Client: The target is a polymerase nucleotidyl transferase domain-containing protein from Bacteroidota, possibly just one domain of it: MLDREQILNYLSANKAYFTSKYYVDKIGITGSFSRGDYTKNSDIDIVVFFNKEAKNNRIFRLYINLQEELEKHFHRNIDIIVNGKVLPAFQDKVLKETQYV

The starting design is this nanobody: QVQLVESGGGPVEAGGSLRLSCAASGRTDSIAAFAWFRQAPGKEREFLSVLIWRVELTSIADSVKGRFTMSRDPAKITVYLQMNGLKPEDTAVYYCAALSRGSRGSYYDPETYKDWGQGTQVTVSS

Predicted complex (target, then binder):
């Protein structure tokens, strides 16, 4: 079963690649995989901050392409939270739960 | 299943503005994105805009960029299409669509979307 450490190790090992290809500044996990209460069918919740080289008109495409790549790798649904933007009710909790690599 | 209800269509003079609404109900917790499409008589459905629900990240079709904007109200689980500078060629039925988490396909392709509203007519007079 996919676990928290497998996800973190993959993100960590590929951080330079994500920076180069997707202009990633910070990347981490949140949600059930960060808390440890995930199941075999849990979605993977990813937090990404894009660096300044990712112009605003490109962020939607970068989001789509990164999501598709991670879904292909993990064989799981991937939810990406971009630049810390979440529904207001959950913003503080999500950011505090996030574990960056 | 998600139910989508569009509103705000109607007749409008060229140069005018309309704000379309799409309220979602039912199993809304799995919604990943909302989109607006339109269909003029005898034409295929045309992509207008998409909004990623959780992060309010949007993409707008080049044909309407600068005139149309998409937004949300999370409390009402509702998305909007603000349409300014309307032209007679904007006359069409406007559809709201929703995409669940885990769906495959392009956000720009109507076949990717499984949940659709009934549509609201926009008629722009010259």
């Amino acid at each position: 079963m996919l676990d928290r450490e497998q996800i973190l190790n993959y993100l960590s090992a590929n951080k330079a690649y994500f920076t180069s290809k997707y202009y990633v500044d910070k990347i981490g996990i949140t949600g059930s995989f960060s808390r440890g209460d995930y199941t075999k069918n849990s979605d993977i919740d990813i937090v990404v901050f894009f660096n300044k080289e990712a112009k605003n008109n490109r962020i939607f495409r970068l989001y789509i392409n990164l999501q598709e790549e991670l879904e292909k790798h993990f064989h799981r649904n991937i939810d990406i939270i971009v630049n810390g933007k979440v529904l207001p009710a959950f913003q503080d909790k999500v950011l505090k739960e996030t574990q960056y690599v | 299943q998600v139910q989508l209800v569009e509103s705000g269509g109607g007749p409008v003079e060229a140069g005018g503005s309309l704000r379309l609404s799409c309220a979602a109900s039912g199993r809304t917790d799995s919604i990943a994105a909302f989109a607006w499409f339109r269909q003029a008589p005898g034409k295929e459905r045309e992509f207008l805009s998409v909004l990623i629900w959780r992060v309010e990240l949007t993409s707008i079709a080049d044909s309407v960029k600068g005139r149309f904007t998409m937004s949300r109200d999370p409390a009402k689980i509702t998305v909007y299409l603000q349409m300014n500078g309307l032209k007679p060629e904007d006359t069409a039925v406007y559809y709201c669509a929703a995409l669940s988490r885990g769906s495959r396909g392009s956000y720009y392709d109507p076949e990717t979307y499984k949940d659709w509203g009934q549509g609201t007519q926009v008629t722009v007079s010259s």

How does it sit on the target?

Consultant: The nanobody's V50, I52, L57 and S59 in CDR2, with Y107 in CDR3, cover a hydrophobic helical patch formed by target I59, F60, Y63 and I64. Its R54 forms salt bridges with target D45 and D79, and its R101 with D43 and D79. Nanobody R54 and V55 also rest against target I81, and framework P74 against target L87.

Numbering runs sequentially along each chain, without an antibody scheme. The structures are predictions, and every binding outcome is computed from their interfaces rather than measured.

Client: What does the first step, the nanobody mutation R101K, do?

Consultant: Predicted binding is about the same, so R101 stays. The arginine pairs with target D43 and D79, whereas the lysine holds no steady contact, which suggests that the starting design depends little on those bridges.

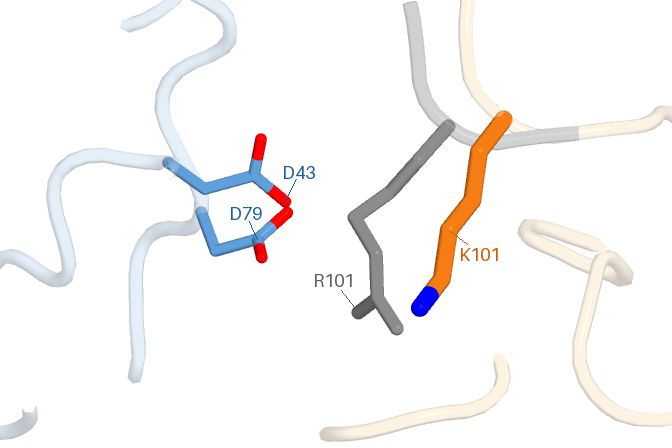
R101K beside target D43 and D79, with the old side chain gray, the new one orange and target residues blue. Dashes in these pictures mark polar contacts in a single prediction; the text counts only contacts that most of the models share.

Client: What about I52F?

Consultant: That is expected to be a weaker binder. Isoleucine fits against target F60 and Y63, while the phenylalanine variant has no reliable placement. The rigid ring may be too bulky beside those aromatic residues.

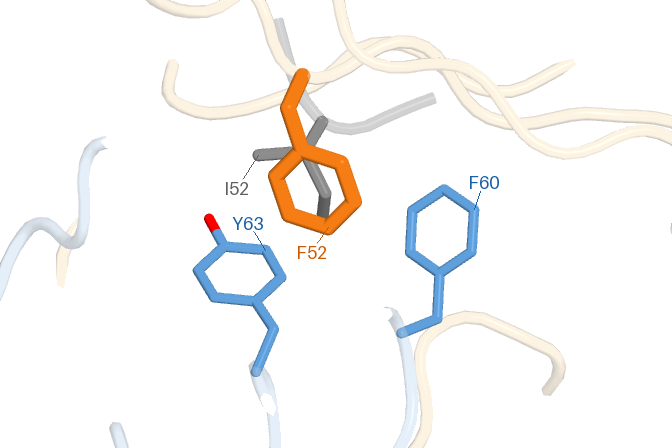
I52F next to target F60 and Y63.

Client: And Y107E, in CDR3?

Consultant: A weaker binder is expected. Tyrosine lies against target F60 and I64, and with glutamate the binding geometry becomes uncertain. A charge is probably a poor substitute for a ring on this nonpolar surface.

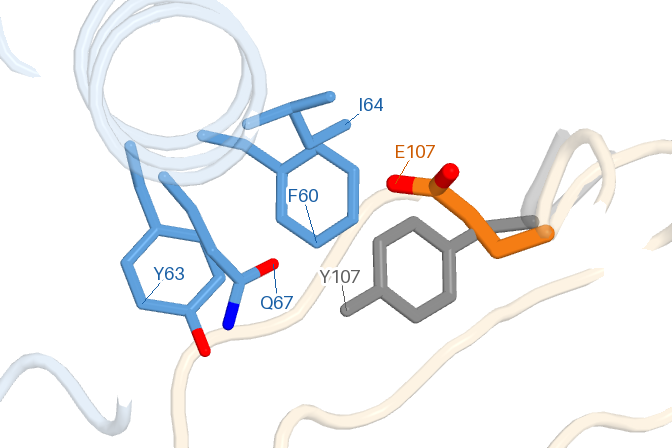
Y107E overlaid on the parent's pose, with target F60, Y63, I64 and Q67.

Client: How does the pair R54K/Y107G fare?

Consultant: It is expected to bind more weakly than the parent sequence. It replaces both the arginine bridging target D45 and D79 and the ring covering F60 and I64. No dependable pose emerges, and the loss cannot be assigned to either mutation alone.

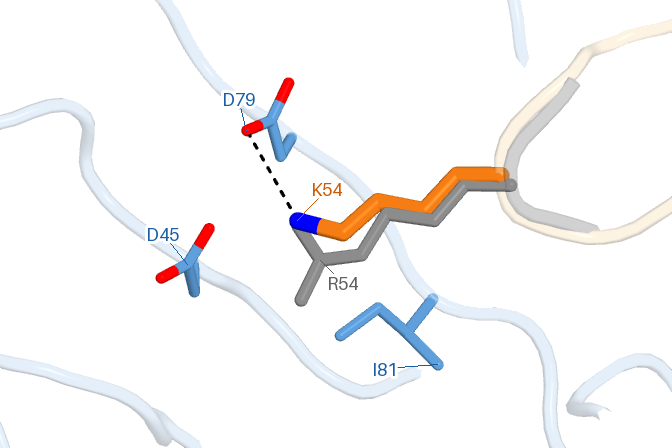
R54K, one mutation of the pair, near target D45, D79 and I81.

Client: What happens with L57P?

Consultant: The expectation is a weaker binder. Leucine nestles against target I59, F60 and Y63, but the proline variant cannot be placed with confidence. Proline has less reach and restricts the backbone, so it may distort CDR2.

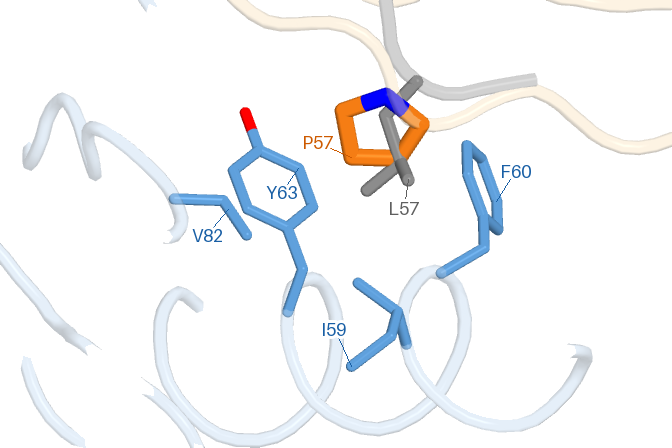
L57P with target I59, F60, Y63 and V82.

Client: And Y107D?

Consultant: This too is expected to be a weaker binder. The tyrosine's contacts with target F60 and I64 give way to an uncertain pose. As with glutamate, trading the ring for an acid seems to suit this patch poorly.

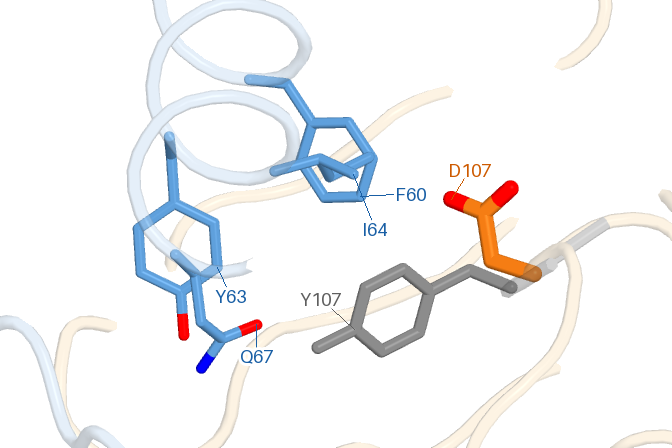
Y107D overlaid on the parent's pose, with target F60, Y63, I64 and Q67.

Client: What does V55E do in CDR2?

Consultant: It is expected to be a comparable binder, so the parent sequence stands. Valine touches target I81, while glutamate hydrogen-bonds to the backbone of target V82 and lies against V82, K85 and V86. Nanobody R54 gains a backbone hydrogen bond with target L87 and contact with F90, and nanobody L57 reaches target K85. These new contacts bring no clear predicted benefit.

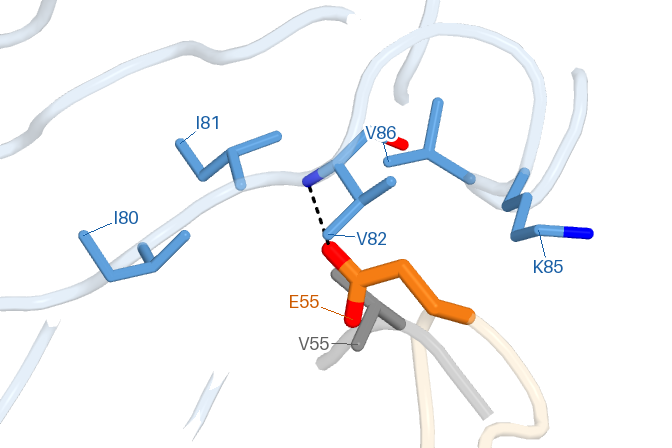
V55E among target I80, I81, V82, K85 and V86.

Client: How about L57W/S59F?

Consultant: Together they are expected to make a weaker binder. Both original residues touch target F60, with the leucine also reaching I59 and Y63, whereas the variant finds no convincing pose. Two large rings may crowd the helix, though either could be responsible.

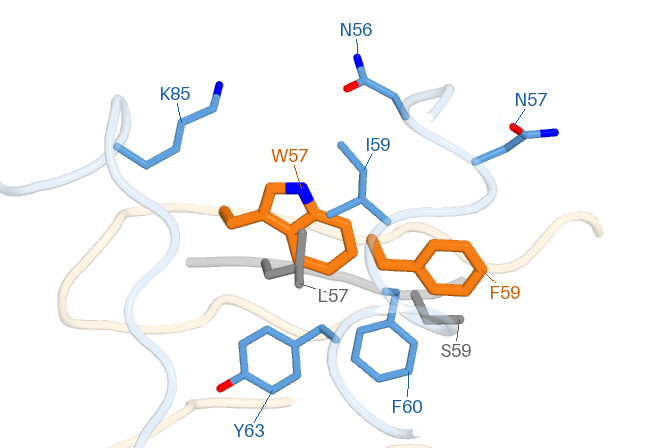
L57W/S59F facing target N56, N57, I59, F60, Y63 and K85.

Client: And V55P?

Consultant: Binding is expected to be weaker. Valine rests on target I81, and with proline the placement is unclear. Since glutamate is tolerated here, the trouble may be proline's constraint on the backbone.

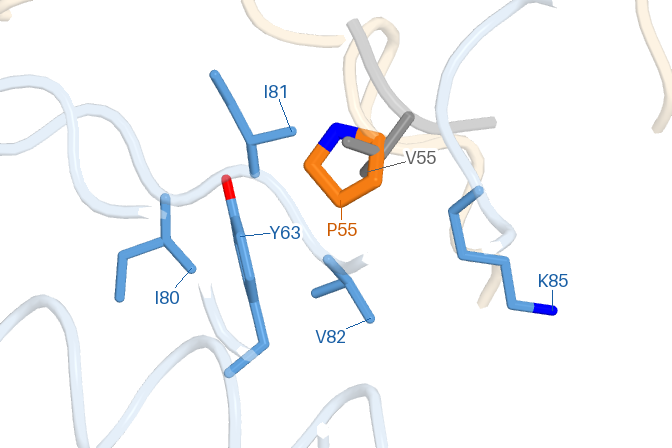
V55P near target Y63, I80, I81, V82 and K85.

Client: What about V55T at the same position?

Consultant: Little change in binding is expected, and valine stays. In place of valine's packing on target I81, threonine only grazes I80, I81, V82 and K85, and nanobody R101 loses its bridge to target D79. Threonine's valine-like shape may be enough to preserve the loop.

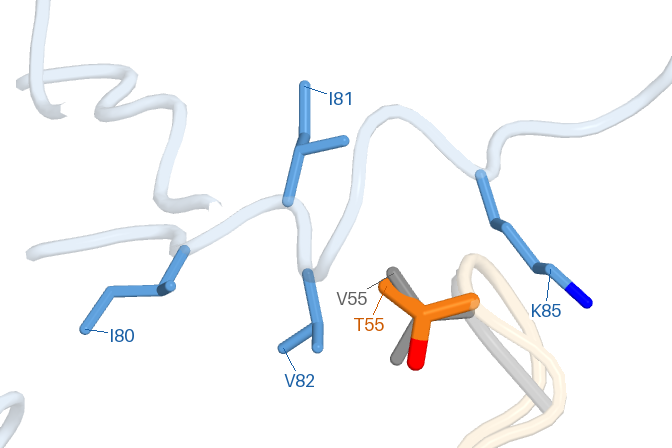
V55T beside target I80, I81, V82 and K85.

Client: The next step is A32R, in CDR1. How does it compare?

Consultant: It is expected to be a stronger binder and becomes the parent sequence. Alanine has no stable contact, but arginine reaches the target helix, lying against Q67 and forming a salt bridge with E71. Its length and charge plausibly add an anchor. Meanwhile, nanobody L57 trades target F60 for K85, and the backbone of nanobody G102 hydrogen-bonds to target N77.

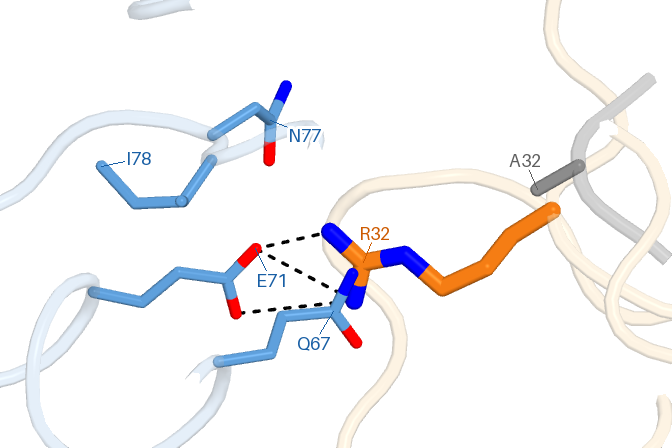
A32R with target Q67, E71, N77 and I78.

Client: On that parent sequence, what does T112S do?

Consultant: Expected binding is essentially unchanged, so it is not kept. Neither threonine nor serine engages the target steadily from this CDR3 position.

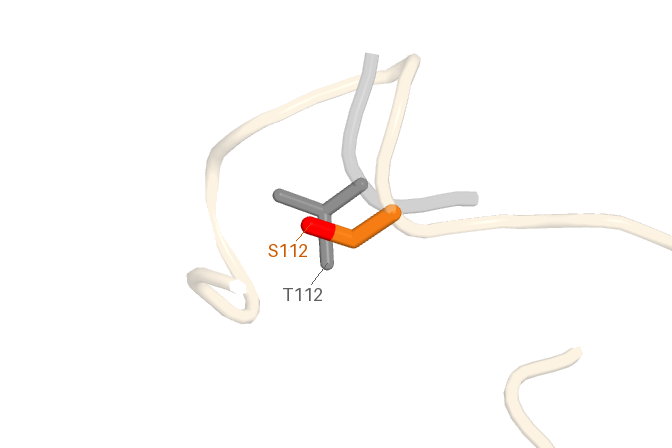
T112S, with no target residue close enough to be drawn.

Client: And Y108F?

Consultant: A stronger binder is expected, and the mutation is carried forward. Tyrosine merely brushes target F60, whereas phenylalanine settles against F60, R61 and I64. Removing the hydroxyl probably lets this CDR3 ring sit closer without burying a polar group.

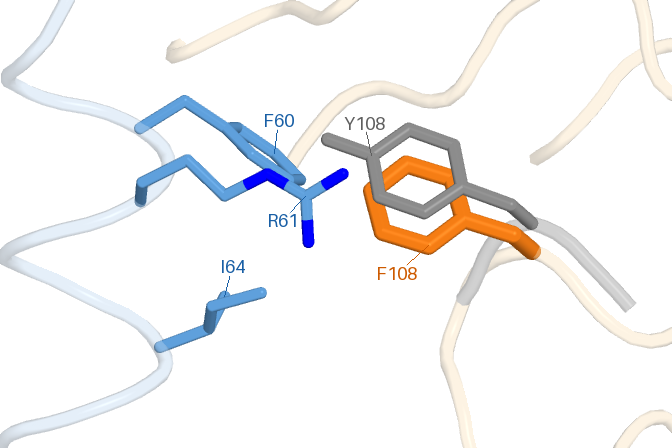
Y108F beside target F60, R61 and I64.

Client: What comes of E56G/G102S?

Consultant: The pair is expected to give a stronger binder, and both join the parent sequence. Position 56 in CDR2 has no steady target contact before or after. In CDR3, the glycine's backbone hydrogen bond to target N77 becomes a glancing contact from serine, while nanobody R104 gains a hydrogen bond to N77 and contact with target E71. Recruiting R104 may explain the gain, but neither mutation can be credited alone.

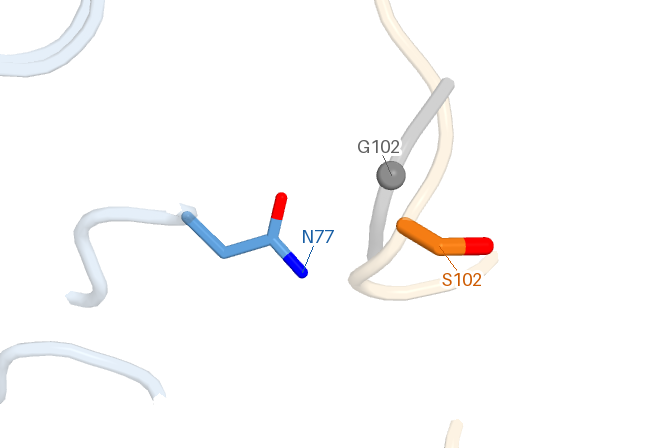
G102S, one mutation of the pair, next to target N77.

Client: How about R32K/E111K?

Consultant: That variant is expected to be a weaker binder. In the current parent sequence, R32 bridges to target E71 and hydrogen-bonds to the backbone of target I78. Lysine only skims target Q67, and nanobody R104 loses its packing against E71. Nanobody position 111 has no lasting contact either way, so the contact changes center on position 32.

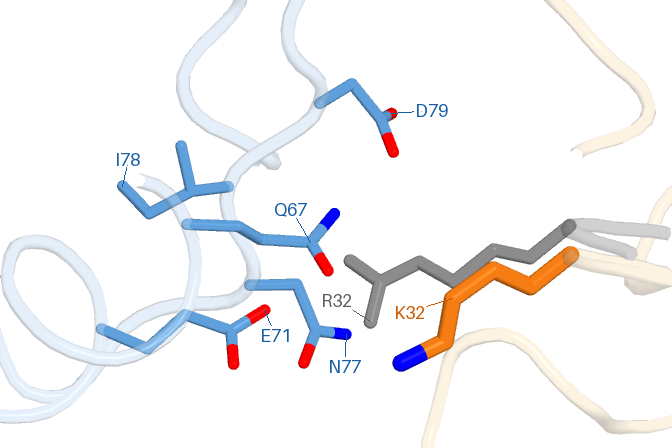
R32K from the pair, with target Q67, E71, N77, I78 and D79.

Client: And R32Y/Y107H?

Consultant: A far weaker binder is expected. Nanobody Y32 hydrogen-bonds to target Q67 but lacks the arginine's links to E71 and I78. Nanobody H107 keeps contact with target I64 but drops the hydrogen bond that Y107 now makes to Q67. Nanobody R104 also loses its bond to target N77, and nanobody F108 its packing on target I64. Both mutations may contribute.

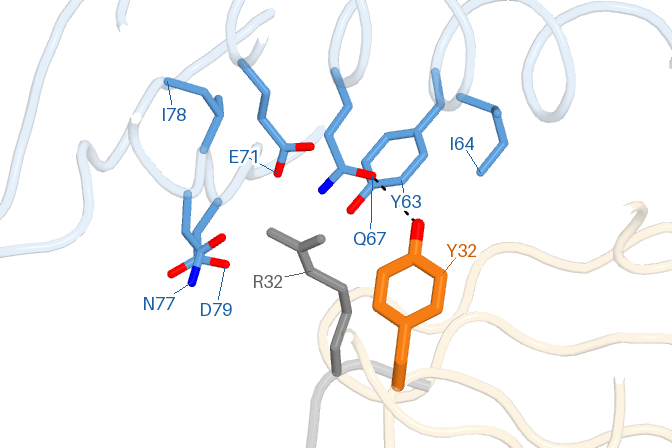
R32Y from the pair, with target Y63, I64, Q67, E71, N77, I78 and D79.

Client: What does R32K do by itself?

Consultant: It is expected to be a far weaker binder, so R32 stays. The links to target E71 and I78 again shrink to a faint touch on Q67, and nanobody R104 no longer rests against E71. Positive charge alone seems insufficient, perhaps because arginine's broad guanidinium group can hold an acid and a backbone carbonyl at once. The contacts do not explain why the loss is smaller alongside E111K.

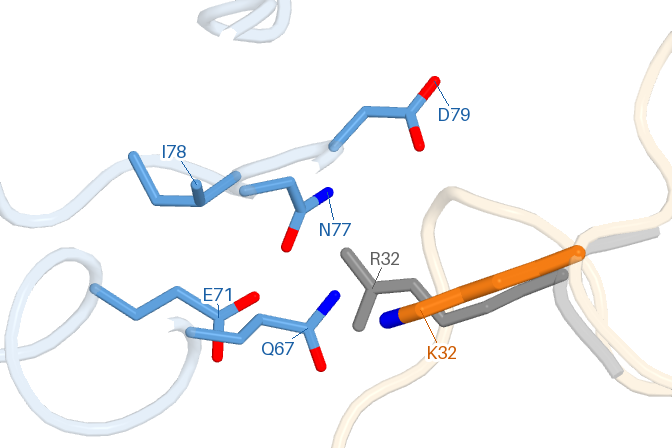
R32K alone, with target Q67, E71, N77, I78 and D79.

Client: What about R101K on the current parent sequence?

Consultant: Here it is expected to make a stronger binder, and it is kept. Lysine retains the arginine's salt bridges to target D43 and D79, and nanobody R32 regains contact with target Q67. In the starting design the same mutation loses those bridges and is neutral, so the intervening changes may position CDR3 to suit lysine.

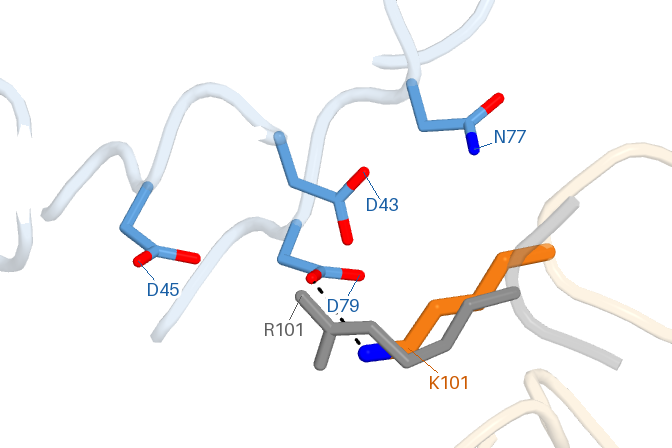
R101K with target D43, D45, N77 and D79.

Client: Which design is best overall?

Consultant: The one carrying A32R/E56G/R101K/G102S/Y108F, which has a confidently predicted interface and is expected to be a far stronger binder than the start: QVQLVESGGGPVEAGGSLRLSCAASGRTDSIRAFAWFRQAPGKEREFLSVLIWRVGLTSIADSVKGRFTMSRDPAKITVYLQMNGLKPEDTAVYYCAALSKSSRGSYFDPETYKDWGQGTQVTVSS

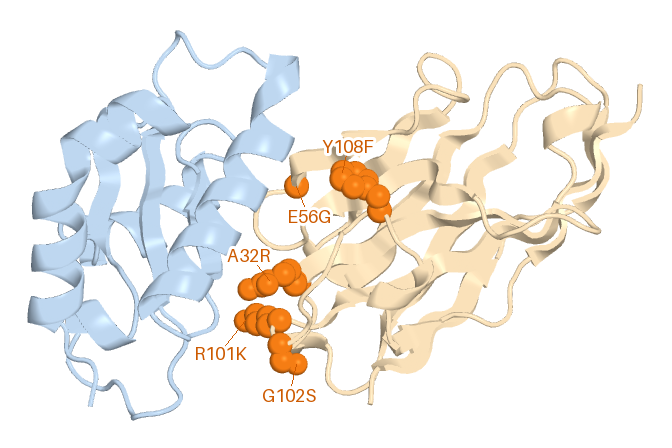
The final complex, with the target pale blue, the nanobody pale orange and side chains that differ from the start as orange spheres.

Client: So what does this target want from a binder?

Consultant: The predictions favor a fitted hydrophobic cover for the target helix around F60, Y63 and I64. The nanobody supplies it with V50, I52 and L57, a small S59, and the rings of Y107 and F108.

They also favor basic side chains facing the target's acids. Nanobody R32 reaches target E71 and the I78 backbone, and nanobody R104 engages target E71 and N77. Nanobody R54 pairs with target D45 and D79, and K101, in the final design, with target D43 and D79.

On the nanobody, position 55 tolerates valine, threonine or glutamate. The predictions disfavor proline at 55 or 57, phenylalanine at 52, large rings at 57 and 59 together, acids at 107, and giving up the arginine at 32, even for lysine.